Mutational analysis of an antibody Fv designed against methionine aminopeptidase

The target is methionine aminopeptidase from Aurantimonas, with the sequence: MTDDEAAAEERNETLIAERGERAIYRFESKKPDGIWLTMYRGQDRIRMPDGRDIEAPAHPTFASEDQAREWLDARED

The starting Fv, with its heavy (HC) and light (LC) chains each numbered sequentially, is: VH: QVQLVQSGAEVKKPGSSVKVSCKASGYTFTKHYLSWVRQAPGQGLEWIGGILPEVGYTNYNAKFQGRVTITVDKSTTTAYMELSSLRSEDTAVYFCARMRNRPVGSGMDVWGQGTTVTVSS VL: DIQMTQSPSSLSASVGDRVTITCKASQSIGVNLAWYQQKPGKAPKFLIYAELFYQSGVPDRFSGSGSGTDFTLTISSLQPEDFATYFCQQSFTLPFTFGQGTKLEIK

Computed backbone of the complex, before any changes:
Amino acid sequence: MTDDEAAAEERNETLIAERGERAIYRFESKKPDGIWLTMYRGQDRIRMPDGRDIEAPAHPTFASEDQAREWLDARED
Amino acid sequence: QVQLVQSGAEVKKPGSSVKVSCKASGYTFTKHYLSWVRQAPGQGLEWIGGILPEVGYTNYNAKFQGRVTITVDKSTTTAYMELSSLRSEDTAVYFCARMRNRPVGSGMDVWGQGTTVTVSS
Amino acid sequence: DIQMTQSPSSLSASVGDRVTITCKASQSIGVNLAWYQQKPGKAPKFLIYAELFYQSGVPDRFSGSGSGTDFTLTISSLQPEDFATYFCQQSFTLPFTFGQGTKLEIK
Repeated sequence: MTDDEAAAEERNETLIAERGERAIYRFESKKPDGIWLTMYRGQDRIRMPDGRDIEAPAHPTFASEDQAREWLDARED
Repeated sequence: QVQLVQSGAEVKKPGSSVKVSCKASGYTFTKHYLSWVRQAPGQGLEWIGGILPEVGYTNYNAKFQGRVTITVDKSTTTAYMELSSLRSEDTAVYFCARMRNRPVGSGMDVWGQGTTVTVSS
Repeated sequence: DIQMTQSPSSLSASVGDRVTITCKASQSIGVNLAWYQQKPGKAPKFLIYAELFYQSGVPDRFSGSGSGTDFTLTISSLQPEDFATYFCQQSFTLPFTFGQGTKLEIK
């Protein structure tokens, strides 16, 4: 990794559920005021012909687990 | 310093093609999704498509279906956007922009200076 | 496609004013919204992602809030350099889409 820009401060990422190529994670993200928020991230994995998985460039992030689970359950492909 | 430098202005006739380049420096080119965005005179911003350079994964806005091709040359850290079958409504400033990689999709944090493409007879 | 609607389309304000710009998504986008500032003849400049990340160099007077469908950008005390056009952008799903812009002009 040679990207000098630090990511937003995140911690405690935990897999919550998976369905097909989709997964949802819970994590904590630090706001600029220093307060930690619990957030939820959807991951939509794409399998390349060479066998590698990559993340889709659109990246759903949610403030509630219910919204993340709704997203996970909405995918039927 | 992270920088995207684009090729110069183009004047094109309807029906022709244009290929705009975007030279990246100051960061790991292959780790960031790179988007192309255009802005017609006096108008808003419109996403054209993008590419993940490491693997060549591309996405295109359906509006440009069949007319746009986005490529990269990893050895020169340069991205290209080619738009064919040009029309007068394709007259715009074309930007390349680097997507933040953490969180993925959290914003286009570095933009090229823009390339003006004018399509006129 | 997710439609992003900004309001107002234009706004006249004085230095020192508190300014609020809103962005509404046609469906829930979680927190996946970015704000950009654009001055004439220049590329957009990334400011803020959601309530979470502020680009280095963005003054403290700028703040973002909201989730789901309704988002706001607030400038608490307008400065001369803040007169520009502001865009929101969703990255919840492809195609990425932008609001139509809010032009902030000096009164």

All structures and outcomes described here are computed predictions, and none is an experimental measurement.

The first candidate carries HC V55Q/Y57L with LC F92V, and what follows for predicted binding is severe impairment. In the starting design, HC V55 and Y57 of CDR-H2 rest against target M48 and I54, the tyrosine also reaching target I46, while LC F92 of CDR-L3 covers target P60 and F62. The mutant cannot be placed reliably on the target. Weakening two hydrophobic patches at once is a plausible cause, but no single mutation can be blamed. The starting design remains the incumbent.

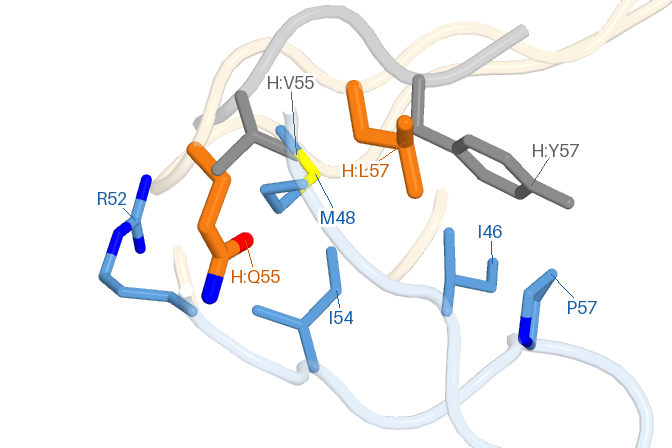
HC V55Q/Y57L is shown near target I46, M48 and I54, with old side chains in gray, new ones in orange and target residues in blue. The close-ups each come from a single predicted structure, whose polar contacts are dashed; the discussion ignores those that don't recur across predictions.

For LC F92S, the predicted binding outlook is negative. Serine only grazes target A58 and P60, where phenylalanine lies against target P60 and F62. A small polar group probably cannot replace the broad nonpolar face that these two rings favor.

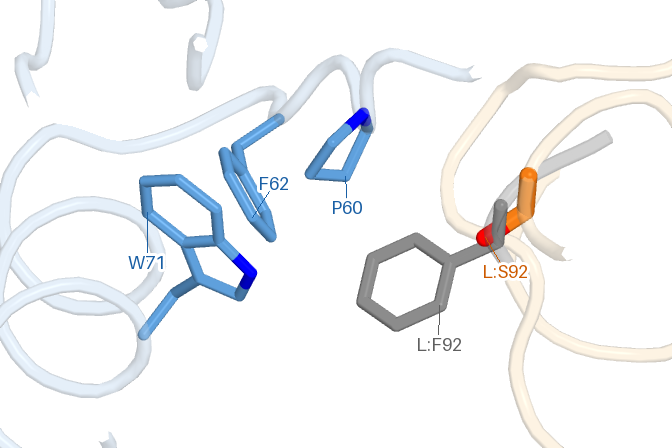
LC F92S is shown with target P60, F62 and W71.

Due to LC F92Y, the modelled interaction is undermined. Tyrosine keeps the packing against target P60 and F62, so the contacts do not explain the loss. One possibility is that its hydroxyl is costly to strip of water in this nonpolar setting.

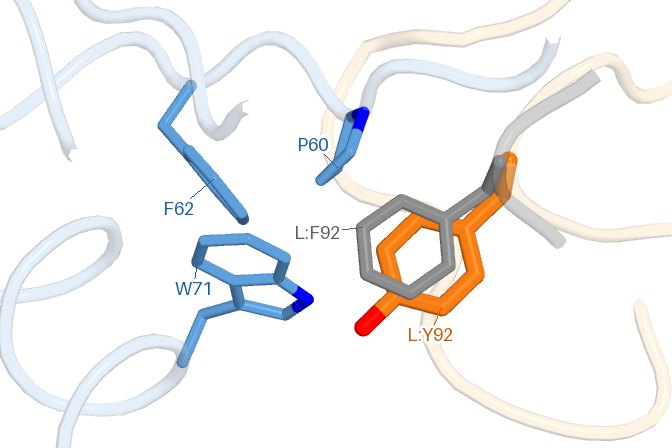
LC F92Y is shown beside target P60, F62 and W71.

As a variant of the incumbent, HC M99K is predicted to be a stronger binder. The methionine, in CDR-H3, has no persistent target contact, and the lysine only brushes target P57. The binder shifts on the target, however, and LC L52 takes over from LC V31 against target M39. HC V104 leaves target H59, and LC E51 loses its salt bridge to target K31. The benefit may come from this repositioning more than from any direct lysine contact. HC M99K is carried forward in the new incumbent.

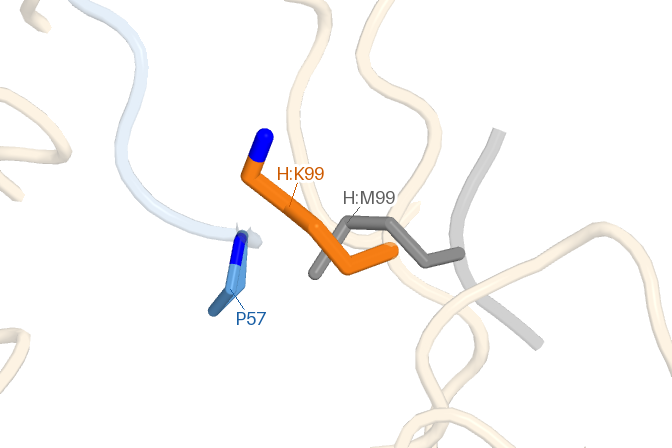
HC M99K is shown with target P57.

The binder bearing LC V31S is predicted to underperform the incumbent. In CDR-L1, valine packing against target T61 gives way to a hydrogen bond between the two backbones. Further hydrogen bonds form from LC N32 to target T61 and from HC R100 to the backbone of target T2. These apparently do not repay the lost packing, perhaps because polar groups must give up bonds to water to form them.

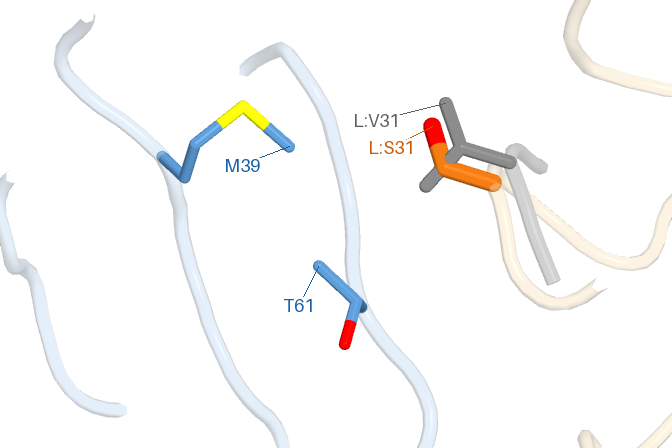
LC V31S is shown with target M39 and T61.

Following HC N101L, the complex is predicted to be about equally stable. The CDR-H3 asparagine both touches and hydrogen bonds to target H59, whereas leucine keeps only the packing. Elsewhere, HC R98 pairs with target D3 and LC V31 regains target M39. The hydrogen bond seems either dispensable or offset by these gains, and the mutation is not kept.

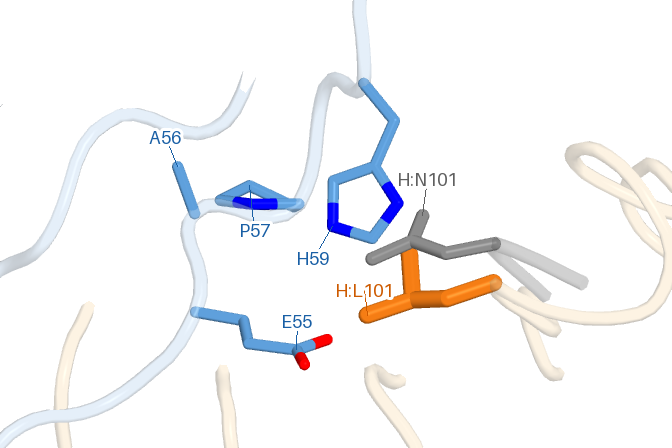
HC N101L is shown with target E55, P57 and H59.

The binder is next changed by HC V104L/G105P with LC F53T, with no net effect on predicted binding. In CDR-H3, HC L104 keeps the backbone hydrogen bond to target E10 and adds packing against target F27 and M39, while proline loses the glycine's faint contacts with target R41 and T61. In CDR-L2, threonine gives up the phenylalanine's contact with target M1. The binder shifts, gaining contacts with target M48 and P57 but losing the salt bridge from HC R102 to target E10. Gains and losses may cancel, and the incumbent stands.

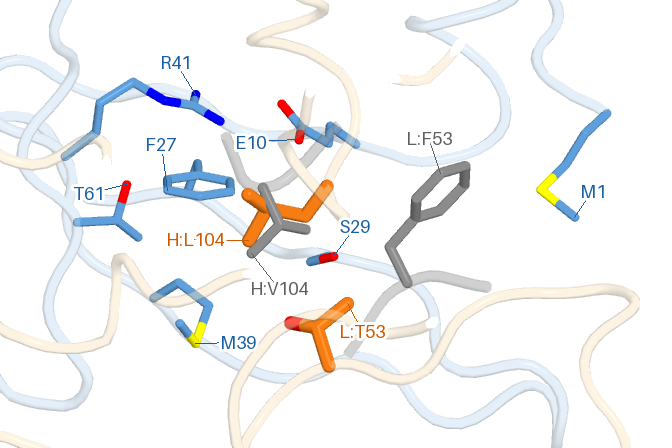
HC V104L and LC F53T are shown with target M1, E10, F27 and M39.

For HC N101M/P103G with LC S91L, the computed binding outlook is neutral. HC M101 lies against target P57 and H59 and bonds to the histidine through its backbone. Glycine gives up the proline's packing against target M1, A6, E9 and E10, and LC L91 loses the serine's slight touch on target A58. HC R102 again parts from target E10. A new salt bridge from HC K31 to target D4 and added CDR-H2 packing against target M48 and R52 may compensate. None of these mutations is adopted.

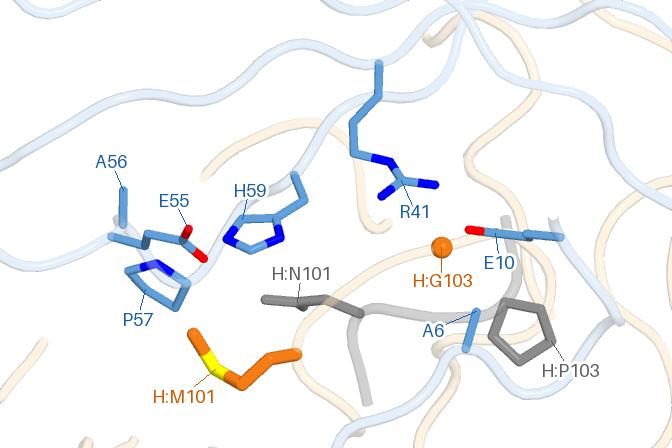
HC N101M/P103G is shown with target A6, E10, P57 and H59.

With HC R100I, the modelled interaction is essentially undisturbed in strength. This CDR-H3 arginine bonds to the backbone of target M1 and pairs with target D3, whereas isoleucine finds no lasting partner. The bridge from HC R102 to target E10 also disappears. These polar links near the target's N-terminus appear to contribute little, as is common for contacts exposed to water. The incumbent keeps its arginine.

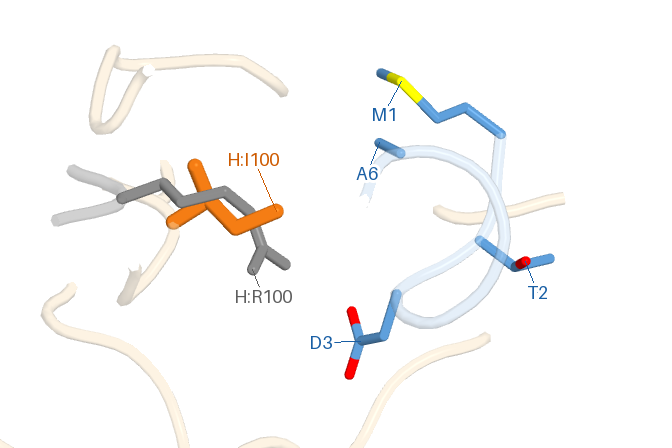
HC R100I is shown with target M1, T2, D3 and A6.

Relative to the incumbent, LC F92T is expected to be a weaker binder. Threonine merely skims target A58, H59 and P60 and no longer reaches target F62. A salt bridge gained between HC R98 and target D3 does not make up the difference. As with serine, the likely cost is the missing phenyl ring.

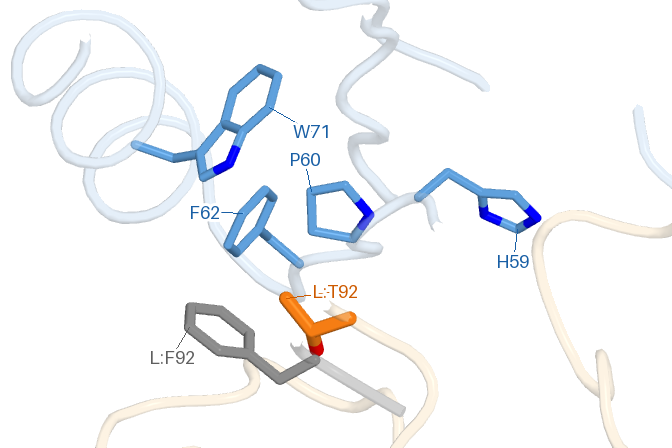
LC F92T is shown with target H59, P60 and F62.

The candidate bearing HC N101M/P103G/V104F underperforms the incumbent in predicted binding. Methionine extends from target H59 to E55 and P57, glycine again sheds the proline's packing, and phenylalanine meets target A8 while keeping the backbone bond to target E10. HC R102 loses its bridge to that glutamate. Because HC N101M/P103G is tolerated alongside LC S91L, suspicion falls on the bulky HC F104, although the two candidates also differ in the light chain.

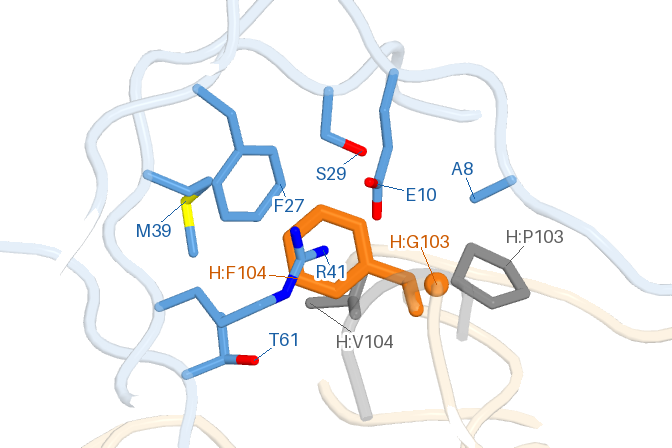
HC P103G/V104F is shown with target A8, E10 and R41.

Following LC V31H, the modelled complex is less stable. Histidine lies against target M39 and A63 instead of T61, while HC V104 gains target M39 and LC Y49 hydrogen bonds to target T61. Histidine and serine both forfeit the valine's packing against target T61, which suggests that this compact nonpolar fit matters more than the contacts replacing it.

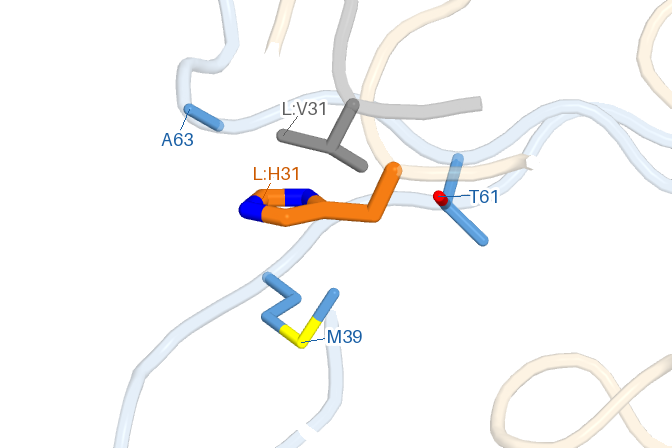
LC V31H is shown with target M39, T61 and A63.

The binder is changed by HC N101R, and no net effect on predicted binding follows. Arginine stays against target H59 but trades the asparagine's hydrogen bond for a salt bridge with target E55. It also approaches the positively charged target R41, so repulsion may cancel the attraction. The incumbent is unchanged.

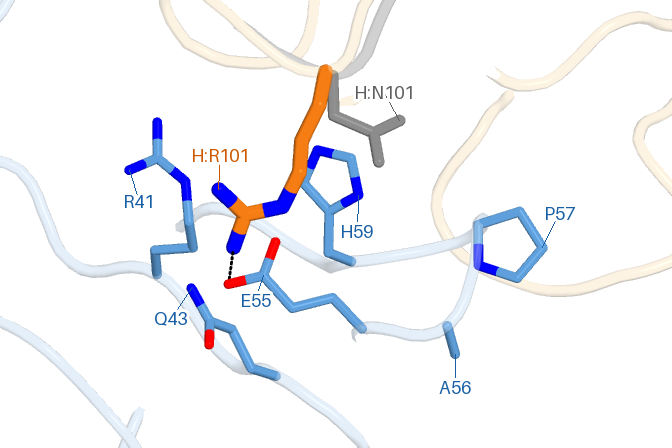
HC N101R is shown with target R41, E55 and H59.

For HC R98W/V104H with LC F92T, the predicted binding outlook is strongly negative. At the base of CDR-H3, tryptophan has no stable target contact, where arginine grazes target M1. HC H104 keeps the backbone bond to target E10, adds packing against target E10, F27 and R41, and hydrogen bonds to target E13 and R41. LC T92 holds target P60 but loses F62. Since LC F92T alone is less damaging, the heavy-chain mutations probably add a penalty that their contacts do not reveal.

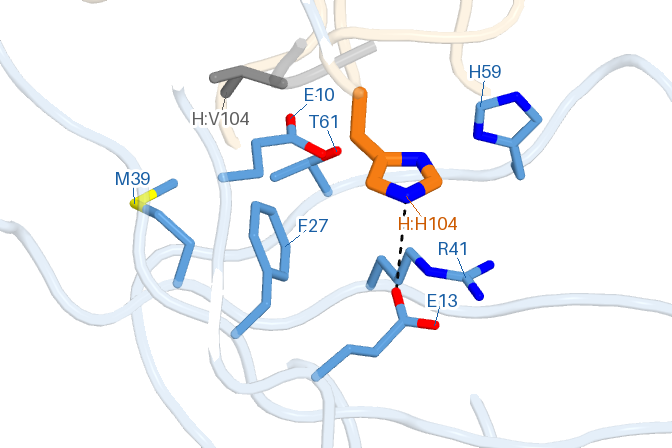
HC V104H is shown with target E10, E13, F27 and R41.

Due to HC V104L/G105P/S106D, the predicted interaction is reinforced. HC L104 retains the backbone bond to target E10 and adds a main-chain hydrogen bond with target A8. The light contacts of HC position 105 move from target R41 and T61 to A6, A7 and A8, and HC D106 just reaches target H59, where serine has no steady partner. HC R100 bonds to the backbone of target A6 and CDR-H2 gains packing against target M48 and R52, while HC R102 releases target E10.

Proline may stiffen the loop in a shape suited to backbone pairing. The earlier neutral candidate with HC V104L/G105P lacks both HC D106 and LC F53, so the credit cannot be assigned to one mutation. All three join HC M99K in the new incumbent.

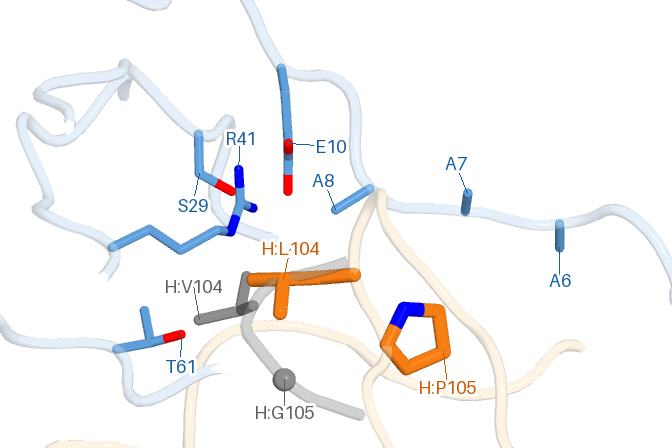
HC V104L/G105P is shown with target A6, A7, A8 and E10.

As a variant of this incumbent, HC P103G with LC E51A/L52S is predicted to be a much weaker binder. Glycine removes the proline's packing against target A7 and E10. In CDR-L2, serine loses the leucine's hydrophobic contact with target M39, and alanine loses the glutamate's marginal contacts with target K31 and P32. HC R102 no longer rests on target R41 and H59, although HC K99 and R100 find new partners. A looser CDR-H3 and an uncovered target M39 could both contribute, but their effects are not separated.

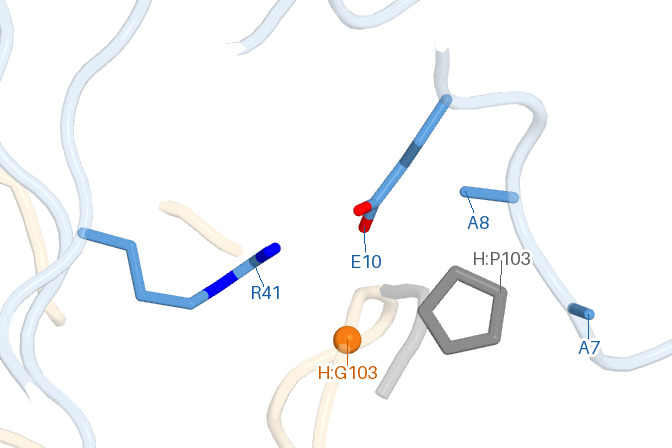
HC P103G is shown with target A7, A8, E10 and R41.

Following LC Q55A, the complex is computed to be about as stable as before. Neither glutamine nor alanine at this CDR-L2 position engages the target consistently, which probably explains the indifference. The mutation is not retained.

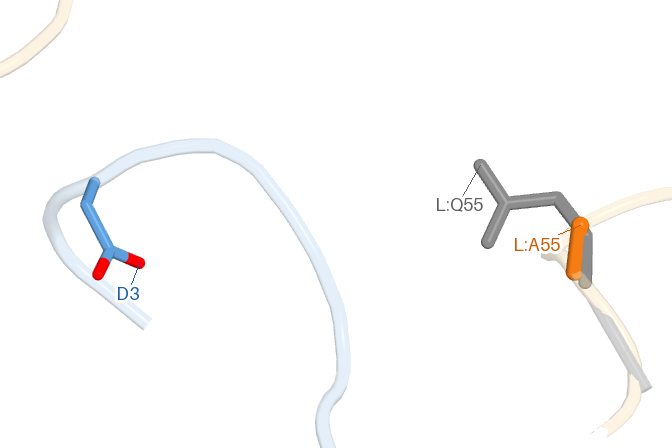
LC Q55A is shown with target D3.

The best design overall carries HC M99K/V104L/G105P/S106D and an unchanged light chain. It is predicted to bind far better than the starting design, and its interface is modelled with confidence. Its sequence is: VH: QVQLVQSGAEVKKPGSSVKVSCKASGYTFTKHYLSWVRQAPGQGLEWIGGILPEVGYTNYNAKFQGRVTITVDKSTTTAYMELSSLRSEDTAVYFCARKRNRPLPDGMDVWGQGTTVTVSS VL: DIQMTQSPSSLSASVGDRVTITCKASQSIGVNLAWYQQKPGKAPKFLIYAELFYQSGVPDRFSGSGSGTDFTLTISSLQPEDFATYFCQQSFTLPFTFGQGTKLEIK

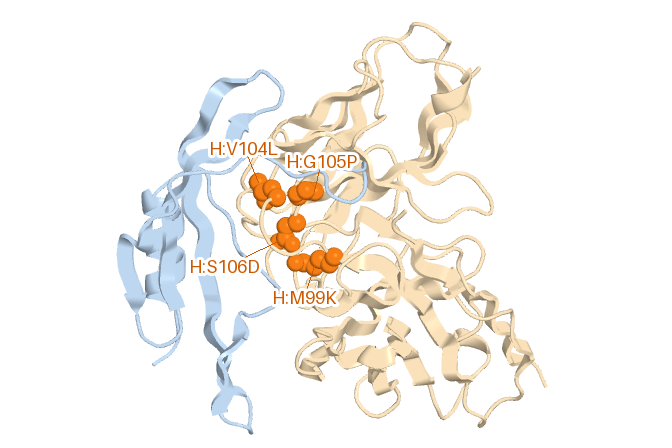
The whole final complex is shown with the target in pale blue, the binder in pale orange and the side chains of HC M99K/V104L/G105P/S106D as orange spheres.

Against this target, the predictions favor well-fitted nonpolar side chains around target P60, T61 and F62. The clearest preferences are phenylalanine at LC 92 and valine at LC 31, beside which LC N32 hydrogen bonds to the target backbone. Hydrophobic cover also appears useful from HC V55 and Y57 over the target patch of I46, M48 and I54, and from LC L52 over target M39, although that evidence comes only from combined mutations. In CDR-H3, the predictions favor lysine at HC 99 and, as a group, proline, leucine, proline and aspartate at HC 103 to 106. This loop offers backbone hydrogen bonds to target A8 and E10 and lets HC R102 pair with target E13 and E55.

HC 100, HC 101 and LC 55 tolerate the replacements tried, without predicted gain. The predictions argue against small polar residues or tyrosine at LC 92, serine or histidine at LC 31, the removal of several hydrophobic contacts at once and, less certainly, aromatic residues at HC 104. Extra hydrogen bonds or salt bridges are not expected to make up for lost packing against target P60, T61 and F62.